Client: A lone phenylalanine sits among the aliphatic and polar residues of this site, on a dihydrolipoamide acyltransferase from Bacteroidia, or possibly one domain of it.

The target is: MALKEGLTATQEMIVGEQNTAKYHGSGKLDVYATPAMVAFMEGTAVACIDADLEEGMDSVGIQIDTKHIKASKLGAKITCTAKLVKVDGKKLSFEIEASDEDGQIGSAFHVRYIIDPVKFMSRL

The starting antibody Fv is: VH: QLQLQESGPGLVKPSETLTLTCTVSGGDQNNPHVKYVWIRQPPGKGLEWIGHITAGGIIAYNPSLKSRVTVSVDTSKNQFSLKLNSVAATDTALYYCARMLRGSTRKPKQIWGQGTLVTVSS VL: QSALTQPASVSGSPGQSITISCTGTSSDVGKFKRVSWYQQHPGKAPELMIYKNKRRGSGVSDRFSGSKSGNTASLTISGLQAEDEADYYCSSGSGSTEWVFGGGTKLTVL

The predicted pose of the binder on its target:
């Protein structure tokens, strides 16, 4: 099955201490850290395409434009959905939304590039 | 050497909550991509995935168990747990815990506990 | 409803090749992507034999091979041996979803 626009993936997580602004040093509060949300959004995009990549290929993130519009408590359940909205050669564009139990907490536009991991690592 | 051991009651009454704990000994506990998994097997029947949680907090549950299931991890105690609410006779099974490491190109590592039998009976 | 279908049993003689099938539904796109196969001997925990449709797990003999075409995955065991007698489970999931197991297949070596 090849990559097709419209692929989606949804993941859930529980905000633990390691996911808080206090832990990340990106703030002092026990609330869901923006960098933790961004990592979860990116991981959800990875999950969205994982089964449809050609064998032996991976992707790397090259852009993520994120808004984090609502705080979530320690212990909150976060739901993230990523949708593949454009396939342009090796360049993949995603729309991503995150919510807690009370509604939307953030969104992102994300771009990934398909790579051969062996070749990619050898050129570093 | 990495080992997993299930612990919890062998007998639970219908409508009560089943709680099982899996203790992880040995190994590296710091990888956020490690999955802590619960699987069960009714006597004489097949395997059924219950749910998992990663060290990083990502969860997934079997839809057929709906909202009865909670999986949690306590890294300070090297433990992860299963909570199953409102049990019935059909929840009688051998319960396994497992630790699975995700990887894109490396062979997966899976370590399973030996299983613990839970009987739901009045 | 959306389940992985396996035959209840298969049998073969020592030295033969056998194939166990695992079929998902065509409408269940997110659930039949990367298939794993597990072997379970009586009284023991399952052991991963095949992952990502065709990759062998650690220490798994090359007599075990996996393949997938459309909604059907296959586990083939060549050079059948007595110790291959066990229950075999396929499982499937995607990067974003839960694992589903097939109902299991009992392999008997005659």
């Amino acid at each position: 099955m090849a990559l097709k626009e419209g692929l989606t993936a949804t993941q859930e997580m529980i905000v633990g201490e390691q996911n808080t602004a206090k832990y990340h040093g990106s703030g002092k509060l026990d609330v869901y850290a923006t960098p933790a949300m961004v990592a979860f959004m990116e991981g959800t995009a990875v999950a969205c395409i994982d089964a449809d990549l050609e064998e032996g290929m991976d992707s790397v993130g090259i852009q993520i434009d994120t808004k984090h519009i609502k705080a979530s408590k320690l212990g909150a359940k976060i739901t993230c959905t990523a949708k593949l909205v454009k396939v342009d050669g090796k360049k993949l564009s995603f729309e991503i939304e995150a919510s807690d139990e009370d509604g939307q907490i953030g969104s992102a536009f994300h771009v990934r590039y398909i790579i051969d991991p062996v070749k990619f690592m050898s050129r570093l | 050497q990495l080992q997993l051991q299930e612990s919890g009651p062998g007998l639970v009454k219908p409508s009560e909550t089943l709680t099982l704990t899996c203790t992880v000994s040995g190994g590296d506990q710091n990888n956020p991509h490690v999955k802590y998994v619960w699987i069960r097997q009714p006597p004489g029947k097949g395997l059924e995935w219950i749910g998992h949680i990663t060290a990083g907090g990502i969860i997934a549950y079997n839809p057929s168990l709906k909202s009865r299931v909670t999986v949690s991890v306590d890294t300070s105690k090297n433990q992860f747990s299963l909570k199953l609410n409102s049990v019935a006779a059909t929840d009688t099974a051998l319960y396994y815990c497992a630790r699975m490491l995700r990887g894109s190109t490396r062979k997966p590592k899976q370590i399973w506990g030996q299983g613990t039998l839970v009987t739901v009976s009045s | 409803q959306s389940a992985l279908t396996q035959p209840a049993s298969v049998s073969g003689s020592p030295g033969q090749s056998i194939t166990i099938s695992c079929t998902g539904t065509s409408s269940d796109v997110g659930k039949f992507k990367r298939v794993s196969w597990y072997q379970q001997h009586p009284g023991k925990a399952p052991e991963l034999m095949i992952y990502k449709n065709k990759r062998r797990g650690s220490g798994v003999s090359d007599r075990f091979s996996g393949s997938k075409s459309g909604n059907t995955a296959s586990l083939t065991i060549s050079g059948l041996q007595a110790e291959d007698e066990a229950d075999y489970y396929c499982s499937s999931g995607s990067g974003s979803t839960e694992w589903v197991f097939g109902g299991g297949t009992k392999l008997t070596v005659l």

How do they meet?

Consultant: The structures and all effects on binding come from computation, not from measurement. Numbering is sequential along each chain; HC and LC mark the antibody's heavy and light chains, and unmarked residues are the target's.

That phenylalanine, Phe40, lies against HC Ile58 in CDR-H2, a loop whose backbone hydrogen-bonds to Glu12, Ile14 and Gln18. Basic LC side chains meet Ala51, Asp52 and Glu55. Each variant is compared with the parent, the best design so far.

Client: What happens with LC lysine 31 to arginine, glycine 95 to arginine and threonine 97 to arginine? Of the old residues, only LC Gly95 even grazes the target, at Asp50.

Consultant: This variant is predicted to bind more tightly and becomes the parent. In CDR-L3, LC Arg95 lies against Thr8 and Ala9, hydrogen-bonds to the Cys48 backbone and forms a salt bridge with Asp52. LC Arg97 hydrogen-bonds to Gln11 and touches Ala47, while LC Arg31 only brushes Ala51 and Asp52. Longer side chains probably reach unused surface, though no mutation can take sole credit.

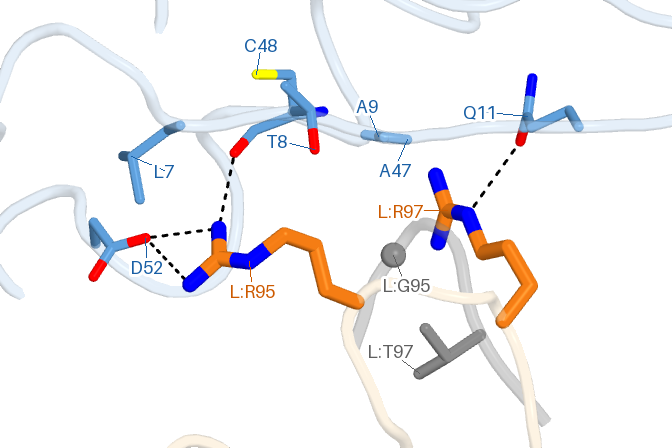
LC glycine 95 to arginine and threonine 97 to arginine are overlaid on the new pose, old side chains gray and new orange, with target residues including Ala9, Gln11, Cys48 and Asp52 in blue. Only one of the repeated predictions is pictured each time, with dashes for its possible hydrogen bonds; the discussion ignores those that don't recur across predictions.

Client: What about HC glycine 57 to phenylalanine, isoleucine 58 to proline and isoleucine 59 to leucine? That stretch pairs with the backbone of Glu12 and Ile14 and rests on Phe40.

Consultant: It is a far poorer predicted binder, so the parent stays. No reliable pose emerges. Proline may distort the paired backbone, or phenylalanine may not fit in glycine's place, but their effects cannot be separated.

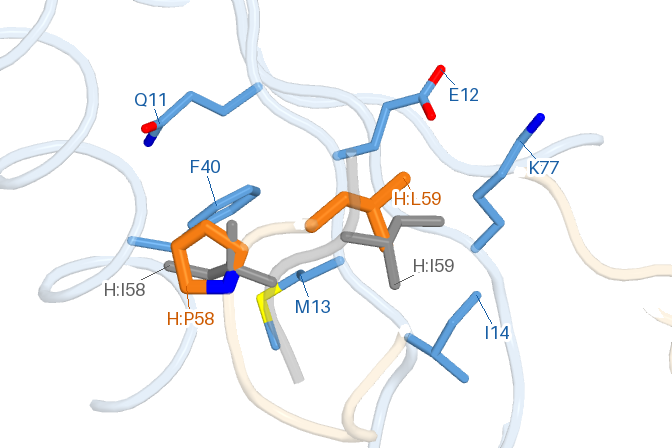
HC isoleucine 58 to proline and isoleucine 59 to leucine are shown with Glu12, Met13, Ile14 and Phe40.

Client: LC Arg97 contacts Gln11 and Ala47. How does LC arginine 97 to tyrosine fare?

Consultant: Predicted binding is about the same, and arginine stays. Tyrosine leans on Gln11 without the hydrogen bond, suggesting that this bond adds little or that the ring compensates.

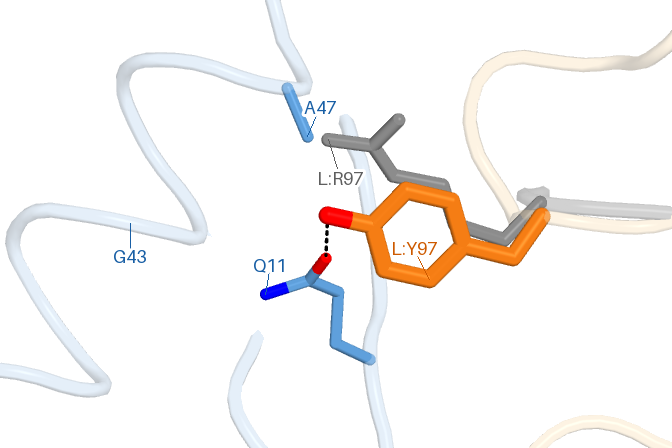
LC arginine 97 to tyrosine appears beside Gln11, Gly43 and Ala47.

Client: Take HC isoleucine 59 to asparagine, with LC arginine 31 to asparagine and lysine 54 to arginine. HC Ile59 covers Glu12 and Ile14, LC Arg31 skims Ala51 and Asp52, and LC Lys54 pairs with Glu55.

Consultant: The combination is predicted to bind much more weakly and is dropped. There is no trustworthy pose to inspect. My main suspect is the polar asparagine at HC 59, which would remove hydrophobic cover from Ile14, but the LC mutations may contribute.

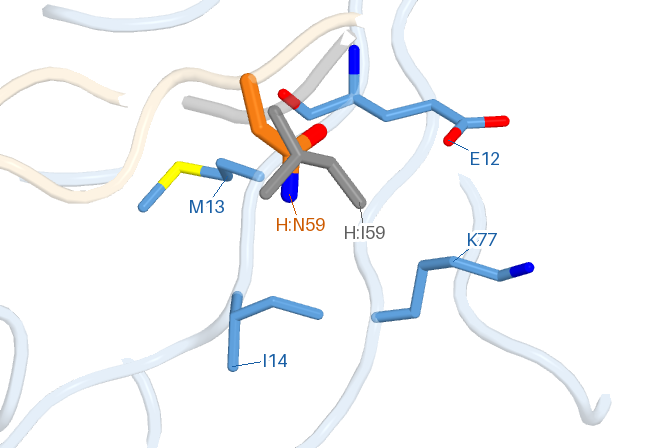
HC isoleucine 59 to asparagine is drawn with Glu12, Met13, Ile14 and Lys77.

Client: And HC isoleucine 59 to phenylalanine, at that same spot on Glu12 and Ile14, with LC arginine 55 to glutamine? LC Arg55 has no stable contact in this parent.

Consultant: That gives a better predicted binder, and both mutations carry forward. HC Phe59 keeps the backbone bond to Glu12 and extends its packing to Met13 and Lys77. LC Gln55 finds no steady partner here, so the broader aromatic surface is the likelier cause.

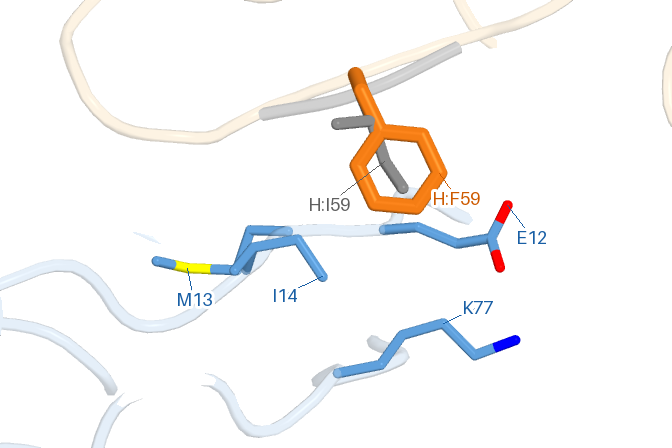
HC isoleucine 59 to phenylalanine is shown against Glu12, Met13, Ile14 and Lys77.

Client: LC Ser96 hydrogen-bonds to the Thr10 backbone. What does LC serine 96 to asparagine do?

Consultant: With this mutation alone, the antibody is predicted to bind more tightly, making it the new parent. Asparagine keeps the bond and also presses against Thr10, while neighbouring LC Arg97 gains a salt bridge to Asp50. The larger polar side chain may seat the loop better.

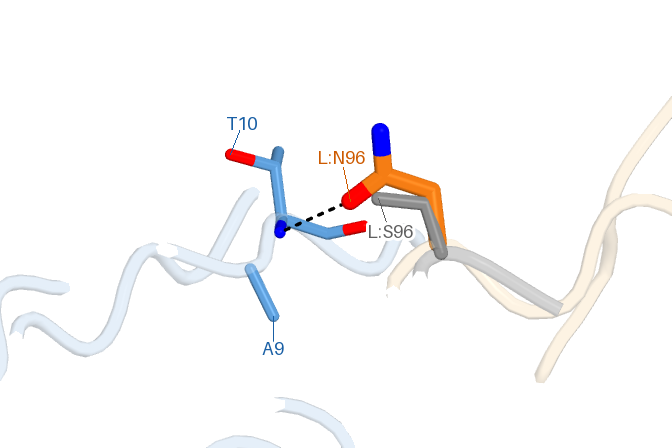
LC serine 96 to asparagine appears with Ala9 and Thr10.

Client: Suppose we combine HC phenylalanine 59 to isoleucine with LC phenylalanine 32 to leucine and lysine 33 to leucine. The HC ring spans Glu12 to Ile14 and Lys77. LC Phe32 has no lasting contact, while LC Lys33 meets Met1, Ala51 and Asp52.

Consultant: Predicted binding hardly moves, and the parent stands. HC Ile59 gives up Met13 and Lys77, and neither leucine engages the target. The contacts do not explain why these losses cost so little, and they caution against calling the ring essential.

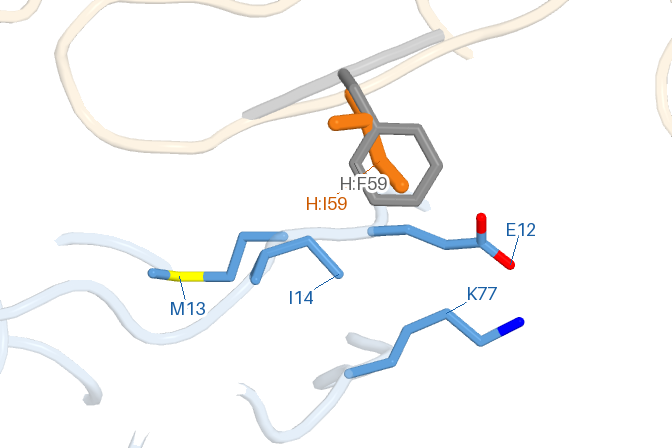
HC phenylalanine 59 to isoleucine is drawn beside Glu12, Met13, Ile14 and Lys77.

Client: What about HC glycine 57 to isoleucine by itself? The glycine bonds backbone to backbone with Ile14.

Consultant: A far poorer predicted binder results, with no dependable pose, and it is discarded. A bulky, beta-branched side chain probably crowds this spot or resists the backbone shape needed for pairing. Poor fit could also explain the earlier variant with phenylalanine here.

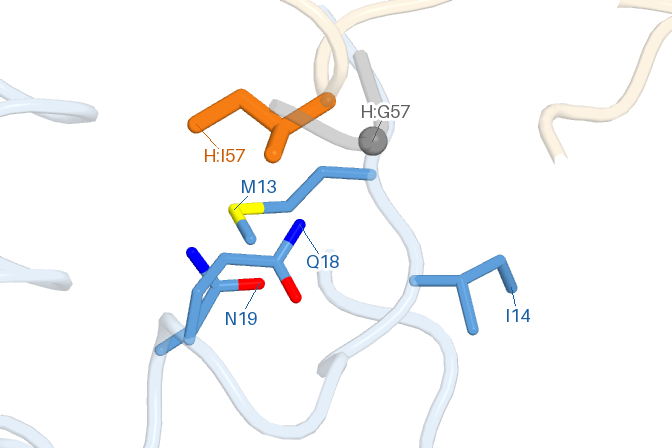
HC glycine 57 to isoleucine is shown with Met13, Ile14, Gln18 and Asn19.

Client: On either side, consider HC glycine 56 to asparagine and isoleucine 58 to valine. HC Gly56 lightly touches Met13, Ile14, Gln18 and Asn19, and HC Ile58 sits on Met13 and Phe40.

Consultant: This is an equally good predicted binder, more or less, so neither mutation is adopted. HC Asn56 makes a backbone hydrogen bond to Asn19, valine keeps the hydrophobic contacts, and HC Thr105 now reaches Pro117. Small gains may offset valine's smaller surface, or both mutations may be neutral.

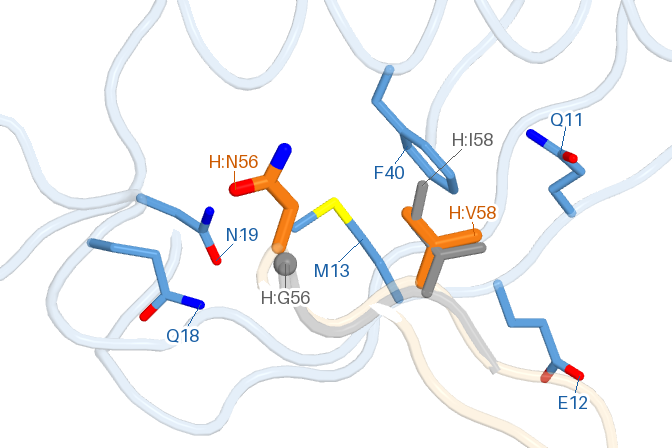
HC glycine 56 to asparagine and isoleucine 58 to valine appear with Met13, Gln18, Asn19 and Phe40.

Client: In this parent, LC Lys54 only grazes Glu55. What follows from LC lysine 54 to serine?

Consultant: The variant is predicted to bind about as tightly, and lysine remains. Serine also just brushes Glu55, so the charge seems to matter little here.

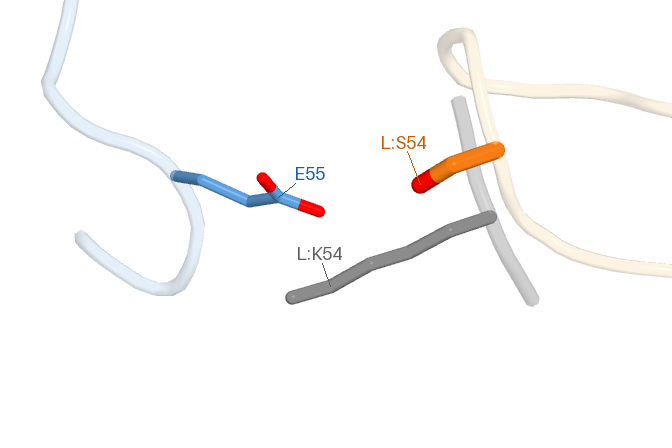
LC lysine 54 to serine is drawn next to Glu55.

Client: How about HC glycine 56 to asparagine, glycine 57 to asparagine and threonine 105 to leucine? The glycines lie by Ile14, and HC Thr105 in CDR-H3 has no settled contact.

Consultant: Together they make a better predicted binder, which becomes the parent. HC Asn56 bonds through its backbone to Asn19. HC Asn57 keeps the Ile14 backbone bond, rests against that residue and hydrogen-bonds to Gln18 and Asn19. HC Leu105 covers Pro117 and Val118, although LC Arg97 lets go of Gln11.

Asparagine tolerates glycine-like backbone shapes, which may be why it fits where isoleucine does not. The gain could come from the polar network, the new hydrophobic contact or both.

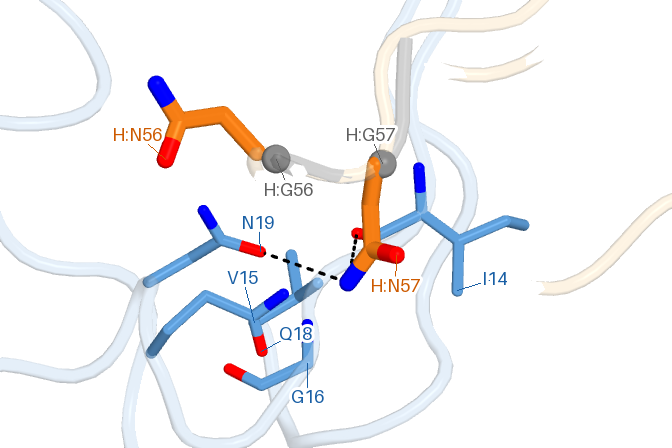
HC glycine 56 to asparagine and glycine 57 to asparagine are shown with Ile14, Gly16, Gln18 and Asn19.

Client: What of HC tyrosine 36 to phenylalanine with LC glycine 57 to proline? Neither old residue holds a contact with the target.

Consultant: Predicted binding is essentially unchanged, and the parent is kept. The replacements make no steady contact either, which probably explains it.

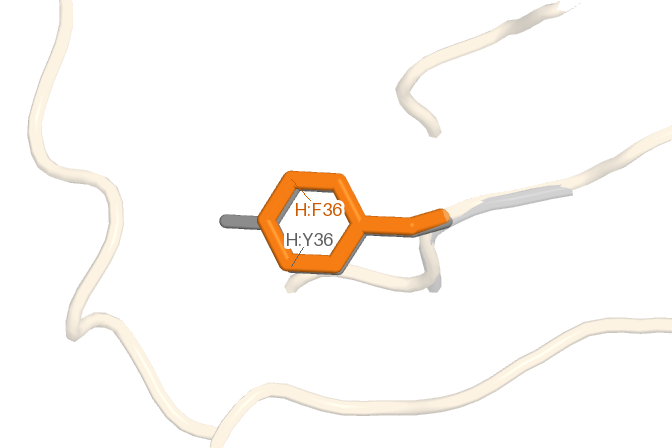
HC tyrosine 36 to phenylalanine is shown with no target residue near enough to draw.

Client: Consider HC asparagine 56 to threonine and asparagine 57 to serine, plus LC valine 29 to isoleucine. The asparagines engage Ile14, Gln18 and Asn19, while the valine has no regular partner.

Consultant: This one is predicted to bind more weakly and is set aside. HC Ser57 retains Ile14 and Gln18, but HC Thr56 makes only glancing contacts, and neither bonds to Asn19. LC Ile29 stays out of contact. Losing the Asn19 bonds, or putting a branched threonine into this loop, may be responsible.

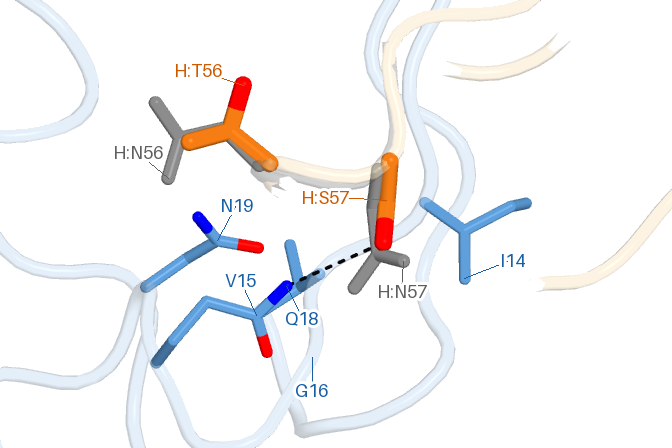
HC asparagine 56 to threonine and asparagine 57 to serine appear beside Ile14, Gln18 and Asn19.

Client: HC Ala55 bonds through its backbone to Gln18, and LC Gly93 has no stable contact. What about HC alanine 55 to valine with LC glycine 93 to threonine?

Consultant: It is neither a better nor a poorer predicted binder, so the parent holds. The Gln18 bond survives, and LC Thr93 adds no contact. HC Asn57 loses its bond to Asn19, suggesting that this bond alone is dispensable.

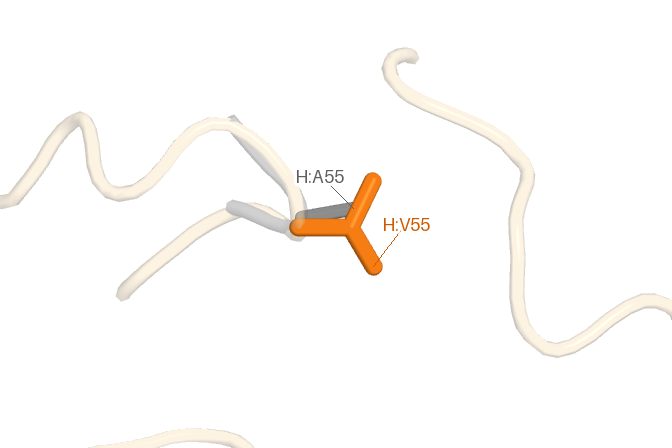
HC alanine 55 to valine is drawn without target residues, as none is close enough.

Client: And HC alanine 55 to glycine, at that same Gln18 contact, with LC valine 29 to isoleucine away from the interface?

Consultant: Predicted binding stays level, and neither is kept. Glycine preserves the bond, and LC Ile29 again has no partner. A contact made by the backbone plausibly explains why alanine, valine and glycine all serve.

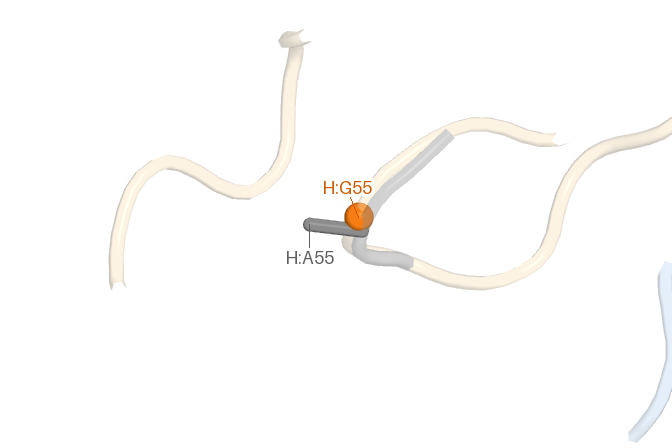
HC alanine 55 to glycine appears with no target residue in drawing range.

Client: What happens with HC asparagine 57 to glycine, plus LC lysine 33 to leucine and arginine 97 to glycine? The asparagine meets Ile14, Gln18 and Asn19, the lysine Ala51 and Asp52, and the arginine Ala47 and Asp50.

Consultant: The variant is predicted to bind about as well as the parent, which stays. HC Gly57 keeps only the Ile14 backbone bond, LC Leu33 keeps only Ala51, and LC Gly97 disengages. The contacts do not account for this tolerance, though they suggest that none of these side chains is indispensable.

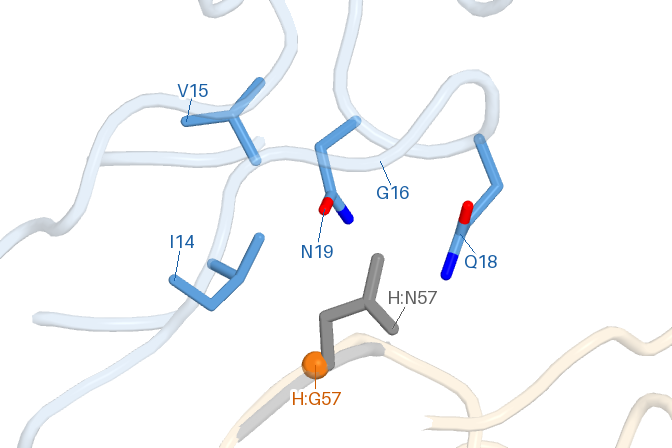
HC asparagine 57 to glycine is shown with Ile14, Gly16, Gln18 and Asn19.

Client: Which design comes out best overall?

Consultant: The current parent: VH: QLQLQESGPGLVKPSETLTLTCTVSGGDQNNPHVKYVWIRQPPGKGLEWIGHITANNIFAYNPSLKSRVTVSVDTSKNQFSLKLNSVAATDTALYYCARMLRGSLRKPKQIWGQGTLVTVSS VL: QSALTQPASVSGSPGQSITISCTGTSSDVGRFKRVSWYQQHPGKAPELMIYKNKQRGSGVSDRFSGSKSGNTASLTISGLQAEDEADYYCSSGSRNREWVFGGGTKLTVL

It is predicted to bind far more tightly than the starting antibody, with a confidently modelled interface. It carries HC Asn56, Asn57, Phe59 and Leu105, and LC Arg31, Gln55, Arg95, Asn96 and Arg97. Its model also shows salt bridges from HC Lys66 to Glu12 and HC Arg102 to Asp50, and a hydrogen bond from LC Gln55 to Glu55.

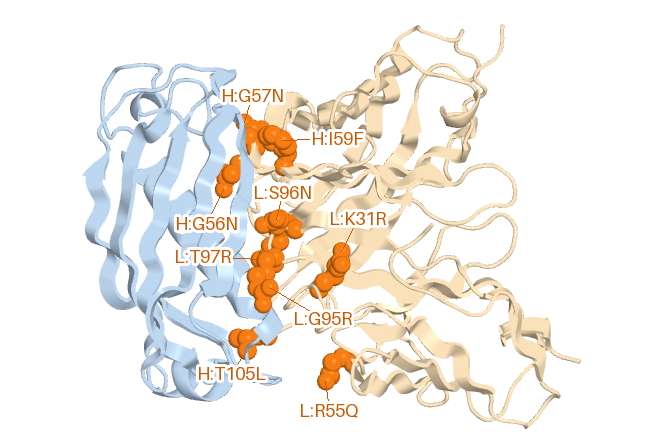
The whole complex shows the target in pale blue and the antibody in pale orange, with side chains that differ from the start as orange spheres.

Client: So what does this target want from a binder?

Consultant: The predictions favor, above all, a CDR-H2 that pairs with the backbone of Glu12 and Ile14. That means glycine or asparagine at HC 56 and 57, isoleucine or valine at HC 58 against Met13 and Phe40, and phenylalanine or isoleucine at HC 59.

They also favor LC Asn96 at Thr10, the only gain traced to a single mutation. LC Arg95 reaching Cys48 and Asp52, and HC Leu105 on Pro117 and Val118, look useful, though each arrives with other mutations. HC 55 and LC 33, 54 and 97 are more forgiving.

The predictions argue against a bulky hydrophobic residue at HC 57. Less certainly, because the mutations come in groups, they disfavor proline at HC 58, a small polar residue at HC 59, and threonine at HC 56 paired with serine at HC 57.